HicB-like antitoxin: how a nanobody's side chains fit one face of it

The surface that this binder covers is a strand edge and the helix packed beside it, where a greasy patch is ringed by acidic side chains. It belongs to a bacterial HicB-like antitoxin of a toxin-antitoxin system, a family whose members typically neutralize a partner toxin. The binder is a nanobody, a single antibody domain that makes contact through three loops (CDR1, CDR2 and CDR3) and some of its framework.

Target sequence: MEYFYAVFTKEDDNVLVSIPDVEICETFGKTWNEAYEMGVDALAACLSEPETIVHPKSTRESLQADNPESEIVPIPVDESIRKKYTKTKRFNVIFPEDLLVRVDEYRAGAGMKRSQLLAEAAEQYLEAQV

Starting nanobody: QVQLVESGGALVQPGGSLRLSCAASGFIYSRSVMRWYRQAPGKEREWVAGMSFAAGYTSYEDSVKGRFTISRDDARNTVYLQMNSLKPEDTAVYYCNVRVGKNYWGQGTQVTVSS

In silico complex, binder last:
Amino acid sequence: MEYFYAVFTKEDDNVLVSIPDVEICETFGKTWNEAYEMGVDALAACLSEPETIVHPKSTRESLQADNPESEIVPIPVDESIRKKYTKTKRFNVIFPEDLLVRVDEYRAGAGMKRSQLLAEAAEQYLEAQV
Amino acid sequence: QVQLVESGGALVQPGGSLRLSCAASGFIYSRSVMRWYRQAPGKEREWVAGMSFAAGYTSYEDSVKGRFTISRDDARNTVYLQMNSLKPEDTAVYYCNVRVGKNYWGQGTQVTVSS
Repeated sequence: MEYFYAVFTKEDDNVLVSIPDVEICETFGKTWNEAYEMGVDALAACLSEPETIVHPKSTRESLQADNPESEIVPIPVDESIRKKYTKTKRFNVIFPEDLLVRVDEYRAGAGMKRSQLLAEAAEQYLEAQV
Repeated sequence: QVQLVESGGALVQPGGSLRLSCAASGFIYSRSVMRWYRQAPGKEREWVAGMSFAAGYTSYEDSVKGRFTISRDDARNTVYLQMNSLKPEDTAVYYCNVRVGKNYWGQGTQVTVSS
């Protein structure tokens, strides 16, 4: 689980949220609780973009020094949230015909799309390569 | 270079409708918060509506809630403010804003609600 520090600043009866370790990641809410919930959503969406390859690097102390009138809040991001915002692409493959029949029979019984089963299978294989 | 260009301001009758546009460039549009402000003669600039693109979240100042709707066109990097049931009190210069390190403002567009 990763944590990014967010800068919460009250402005114009709103609470602004900025996540400095991500190049431009902004949101807001009318209350602190709403701003936090929106901050979680915004961070996950920003990290899910293919062009966003960032890791936490700022400290609470450095951010507080740079933002003396703000609150510095850690936001956790796990891999399940990253998957929720992953983009999809359509592509063509050549696949063994007999294997595809077995895939289609299984996924139909399980209520899955072909692409869904194949993506889950590929992910399980890659995770096993640790 | 951050640039914001508002358009669509006009003279309308009370009860009428108007759509303002804010064309944006020079920053990461999909990760920003864009806001509409307004300033009536002799008054301070006040927040009207905001949109967080990343969180998919919108919010409105109480006096415009239910009458104004903020929306977006990602293909054109443009934010809209649809203003319905306009009142004389809505007369102001409307400004588009984005915060990227600091506040950036457009030039403003005049909305006048009068008989």

Both chains are numbered sequentially from their first residue, so the nanobody numbers are not those of an antibody scheme. All the structures here, and every gain or loss in binding, came from computation and not from experiment. Whether any of these designs really binds is unknown.

In the starting model, the target's I24, F28, M38, A42 and C46 offered greasy contacts, while its E11, D12, E26, E34 and E49 supplied negative charge. The binder's R31, in CDR1, formed a salt bridge with target E49, and its R35 and R99 did the same with target E11. Binder Y57, in CDR2, lay against target F28 and M38. In framework, binder D62 paired with target K30. Each step below was compared with the reference, meaning the best design so far.

Step 1 combined S52W + N103R, and the pair was predicted to impair binding, so the reference stayed as it was. S52, in CDR2, had touched target T27 and F28 and hydrogen-bonded to T27. N103, in CDR3, only came near target E11. The model could not place the new complex with confidence, which leaves no new contacts to compare. Tryptophan may simply have been too large for the space serine filled, but the pair does not show which mutation did the harm.

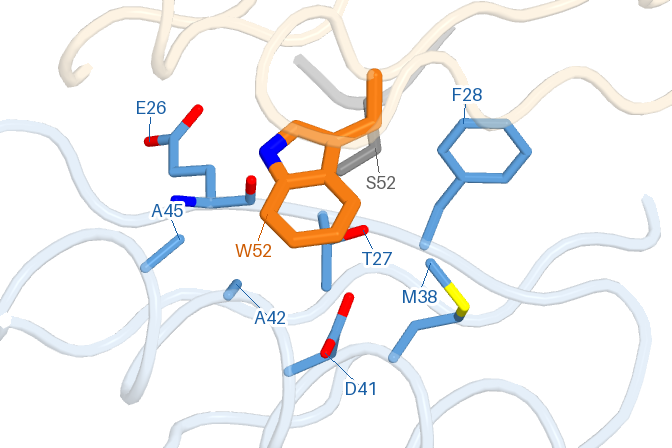
Close-up of S52W, with the old side chain in gray, the new one in orange and target residues, including T27, F28 and M38, in blue. Each close-up shows one of several predicted models, with close polar atoms joined by dashes; the text counts only contacts that most of the models share.

Step 2 paired R31E + A55T. Binding was predicted to stay about the same, and the reference was kept. At position 31 in CDR1, glutamate lost arginine's salt bridge with target E49 and its hydrogen bonds to T52 and the backbone of E23, and it put a negative charge near E49. At position 55 in CDR2, threonine touched target D41 as well as A42, the only one of the two that alanine had reached. A gain at 55 may have offset a loss at 31, though the pair cannot show that.

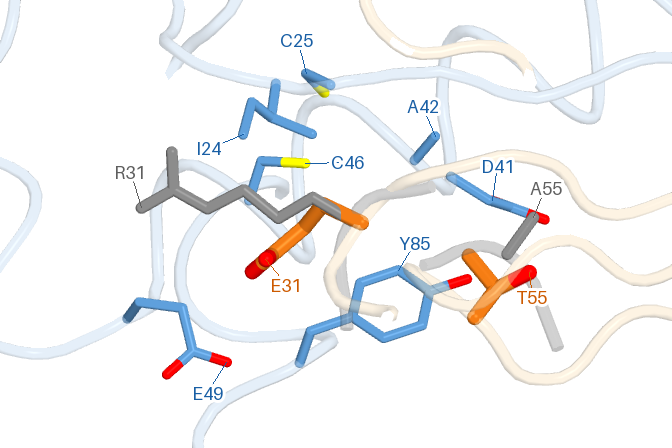
Close-up of R31E and A55T, with target residues including I24, D41, A42 and E49.

In step 3, S32V + Y57T was predicted to impair binding, and the reference did not change. S32, in CDR1, had been only marginally close to target I24 and E26. Y57 had done more, covering target F28, E34 and M38 and hydrogen-bonding to E34. No reliable arrangement came out of the model for the double mutant. Threonine has no aromatic ring to lay against F28 and M38, which may explain the loss, although S32V was not tested apart from it.

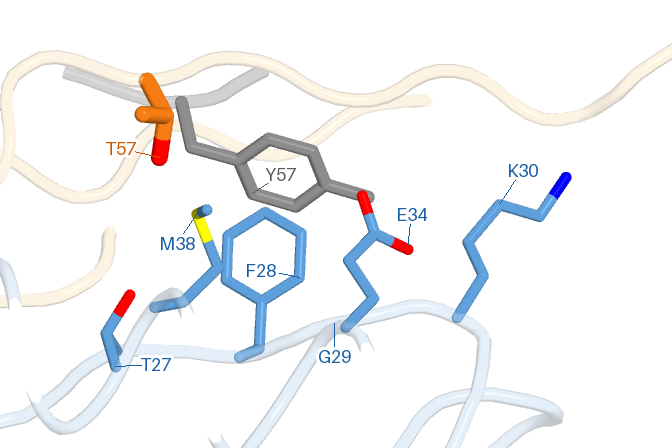
Close-up of Y57T, with target residues including F28, E34 and M38.

Step 4 was V100L, a single mutation in CDR3. It was predicted to make little difference to binding, so the reference stood. Valine had rested against target I24, and leucine did too. Elsewhere, R31 lost its hydrogen bond to the backbone of target E23. Both side chains are greasy and similar in size, which probably explains why the swap mattered so little.

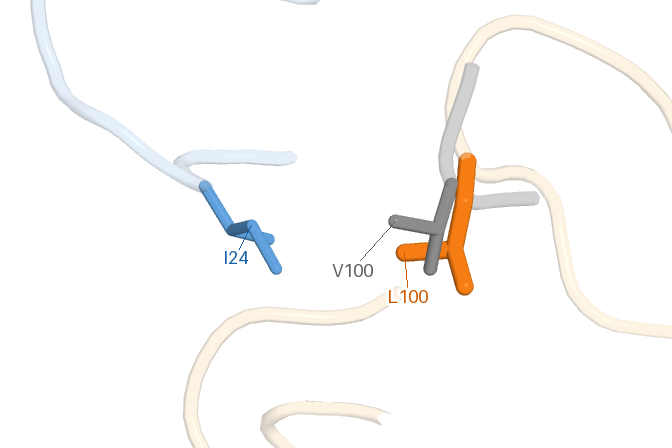
Close-up of V100L, with target residue I24.

Step 5 tried M51V in CDR2, and predicted binding was again nearly unchanged; the reference was not replaced. Methionine had sat at the margin of the interface, just within reach of target F28, and valine was no closer. The framework residue W47 lost its contact with target K30. A side chain that contributes so little contact probably has little to lose when it is trimmed.

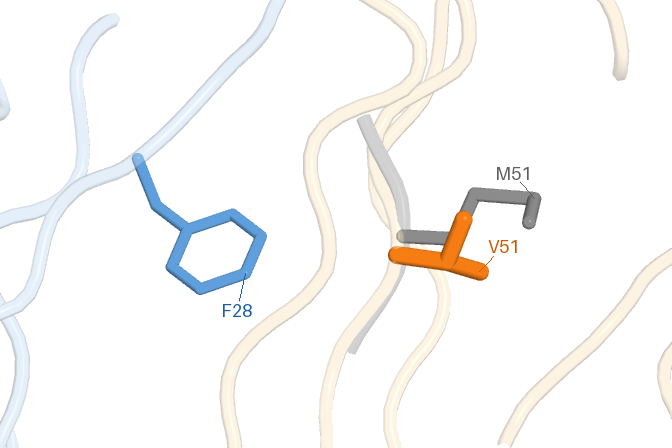
Close-up of M51V, with target residue F28.

Step 6 brought together V33I + A54I + Y57F, and the trio was predicted to improve binding, so it became the new reference. I33, in CDR1, kept valine's contacts with target E26, T27 and F28. I54, in CDR2, reached target A45 and C46 as well as A42, where alanine had touched only A42. F57 still covered F28 and M38 but gave up the hydrogen bond to E34. The backbone of G101, in CDR3, gained a hydrogen bond to target E26, while the backbone of R31 lost one. The added greasy surface at 54 may have helped, but the three mutations were never separated.

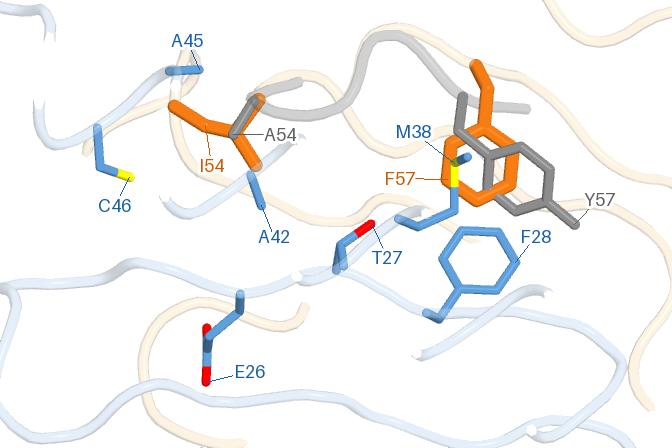
Close-up of Y57F and A54I, with target residues including F28, M38, A42, A45 and C46.

Step 7 placed a charged side chain in CDR2 with G50D, which was predicted to impair binding severely. The reference was retained. G50 had been close to target F28 without making much contact, and the model gave no dependable placement for the mutant. Glycine has no side chain, so even a modest one may have lacked room here.

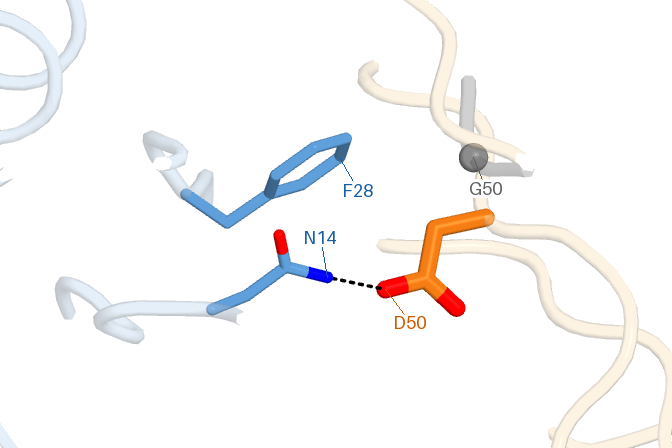
Close-up of G50D, with target residues N14 and F28.

Step 8 joined R31M + G101W, and this pair was predicted to impair binding, leaving the reference in place. M31 still touched target I24 but had none of arginine's salt bridge or hydrogen bonds. W101 kept the backbone hydrogen bond to target E26 and added contact with I24. Meanwhile R99 came away from E26 and V100 from I24. The bulky tryptophan may have displaced those neighbors, but the loss cannot be assigned to either mutation.

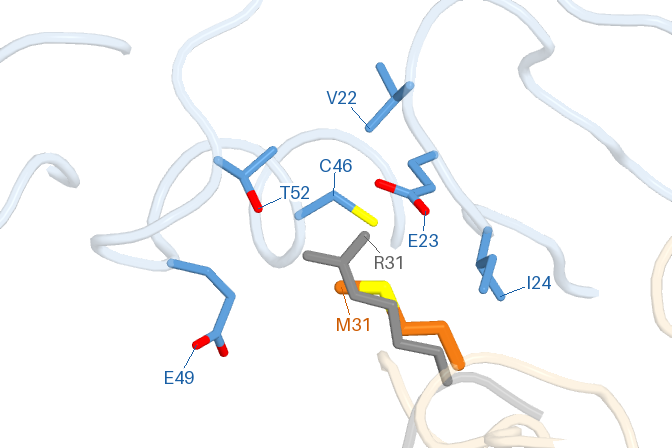
Close-up of R31M, with target residues including E23, I24, E49 and T52.

Step 9 isolated position 31 with R31K, and binding was predicted to hold about level, so the reference was unchanged. Lysine kept the contact with target I24, but the model showed no salt bridge with E49 and no hydrogen bond to T52 or to the backbone of E23. On paper that is a clear loss, yet the prediction hardly moved. The polar contacts of R31 may therefore matter less than their number suggests.

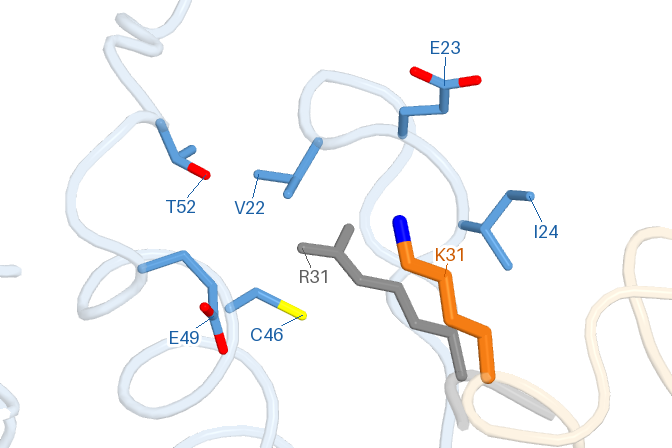
Close-up of R31K, with target residues including E23, I24, E49 and T52.

Step 10 tested R35H + I54M. No clear change in binding was predicted, and the reference carried on. H35, in CDR1, gave up arginine's salt bridge with target E11 and lay against F28 instead. N103 also lost a hydrogen bond to E11. M54 touched the same target residues as isoleucine: A42, A45 and C46. Methionine and isoleucine are both sizeable and greasy, which may be why position 54 accepted either.

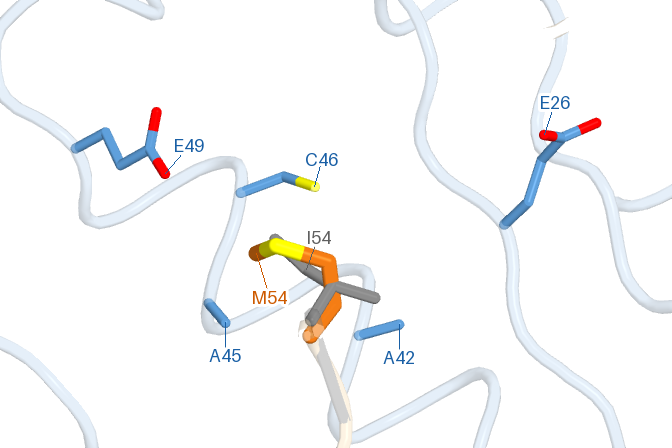
Close-up of I54M, with target residues including A42, A45 and C46.

In step 11, A55T + G56H was predicted to improve binding, and the double mutant became the new reference. T55 hydrogen-bonded to target T27 and lay against D41 and A42, whereas alanine had only come near T27 and M38. H56, also in CDR2, had no steady contact with the target, and neither had the glycine before it. I54 lost its contacts with A45 and C46. The hydrogen bond from T55 is the likeliest source of the gain, though G56H was not tested alone.

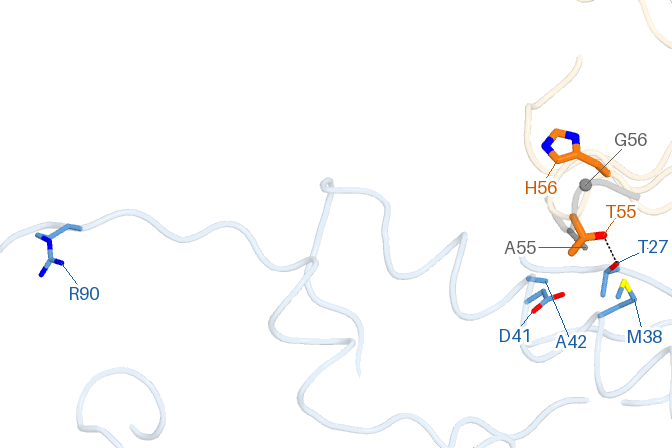
Close-up of A55T and G56H, with target residues including T27, M38, D41 and A42.

Step 12 was S59G, also in CDR2. This single mutation was predicted to improve binding, and it was carried forward as the new reference. S59 had rested on target F28 and K30, while glycine barely reached them. T55 gained contact with T27. Losing a side chain that made contact would not normally be expected to help, and the contacts do not explain why it did here.

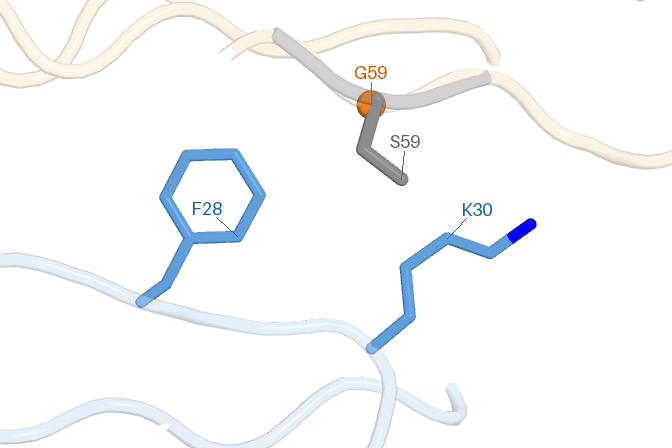
Close-up of S59G, with target residues F28 and K30.

Step 13 changed I54H, and a large loss of binding was predicted, so the reference was not altered. Isoleucine had touched target C25, A42 and C46; histidine touched A42, A45 and C46. The number of neighbors was the same, but T55 lost both its hydrogen bond to T27 and its contact with it, and W47 came away from D12. Histidine is more polar than isoleucine, which probably suits this greasy patch poorly.

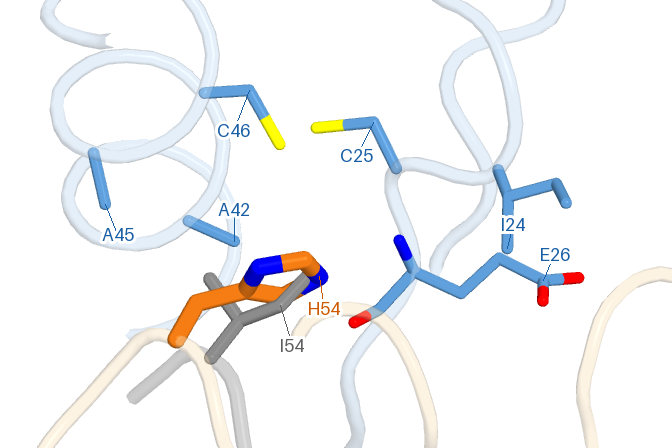
Close-up of I54H, with target residues including C25, A42, A45 and C46.

Step 14 was I28T in CDR1, and it was predicted to have no real effect on binding; the reference remained. Neither side chain held a steady contact with the target in these models. With nothing at the interface to gain or lose, a flat result is unsurprising.

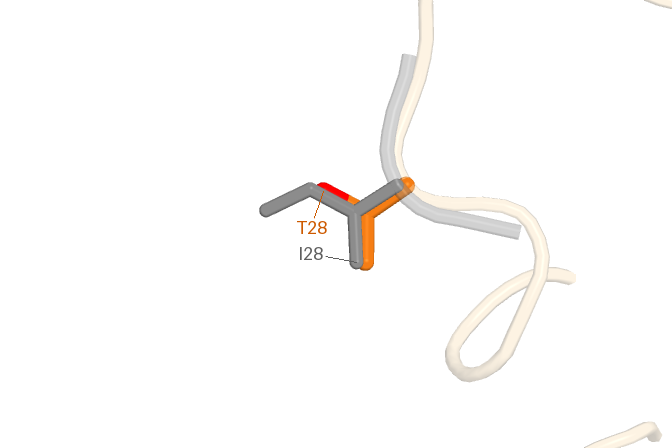
Close-up of I28T, where no target residue is close enough to be drawn.

Step 15 combined S52A + F57Y. The predicted binding was much the same as before, and the reference stayed. A52 still touched target T27 and F28 but lost serine's hydrogen bond to T27. Y57 kept the contacts of phenylalanine and added hydrogen bonds to E34 and to the backbone of K30. These changes may have balanced out, or neither may count for much.

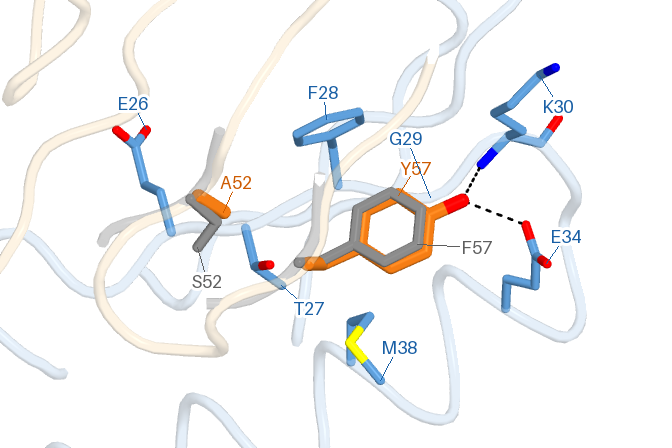
Close-up of F57Y and S52A, with target residues including T27, F28, K30, E34 and M38.

Step 16 returned to position 50 with G50Y, which was predicted to impair binding severely, and the reference was kept. As with aspartate, the model reached no trustworthy arrangement. Aspartate and tyrosine differ in charge and size, so the shared problem may be having any side chain at all where glycine sits.

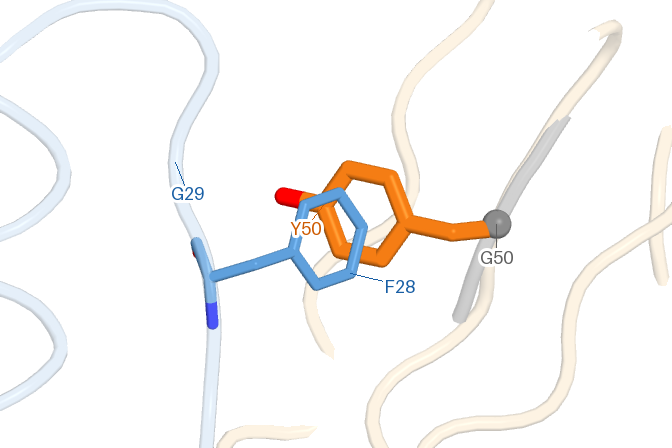
Close-up of G50Y, laid onto the pose of the earlier design, with target residues F28 and G29.

The best design overall was therefore the one reached at step 12, which carries V33I + A54I + A55T + G56H + Y57F + S59G. Its binding was predicted to be far better than that of the starting nanobody, and its modelled interface was a confident one.

Best design: QVQLVESGGALVQPGGSLRLSCAASGFIYSRSIMRWYRQAPGKEREWVAGMSFITHFTGYEDSVKGRFTISRDDARNTVYLQMNSLKPEDTAVYYCNVRVGKNYWGQGTQVTVSS

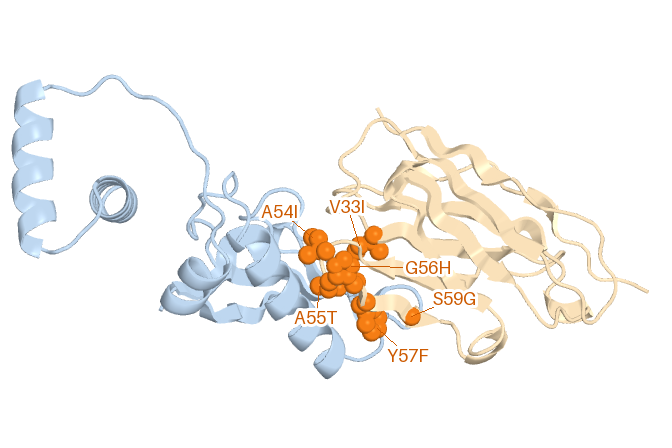
The whole complex of the best design, with the target in pale blue, the binder in pale orange and the side chains that differ from the start as orange spheres.

What this target wants from a binder, as far as the predictions go, is a CDR2 that fits closely. They favor a sizeable greasy side chain at 54, isoleucine or methionine, against target A42 and C46, and they speak strongly against histidine there. At 57 they favor an aromatic ring over target F28 and M38, with little to choose between phenylalanine and tyrosine. Threonine at 55 looks useful for its hydrogen bond to target T27, though it brought a gain only alongside G56H. Position 50 should stay glycine, since both replacements were predicted to be very damaging. Glycine is also favored at 59, for reasons the contacts do not show.

Around that core the advice is looser. Position 52 seems to want something small, serine or alanine, and tryptophan is best avoided, although it was tried only together with N103R. Isoleucine at 33 covers target T27 and F28, but its own share of the gain is unknown. Valine or leucine at 100 suits target I24. A tryptophan at 101 is a risk, again judged only from a pair. Arginine at 31 and 35 matches the target's acidic rim, yet lysine at 31 was predicted to do about as well, and histidine at 35 cost nothing clear when paired with I54M. Positions 28 and 51 hardly meet the target, so changes there are expected to matter little.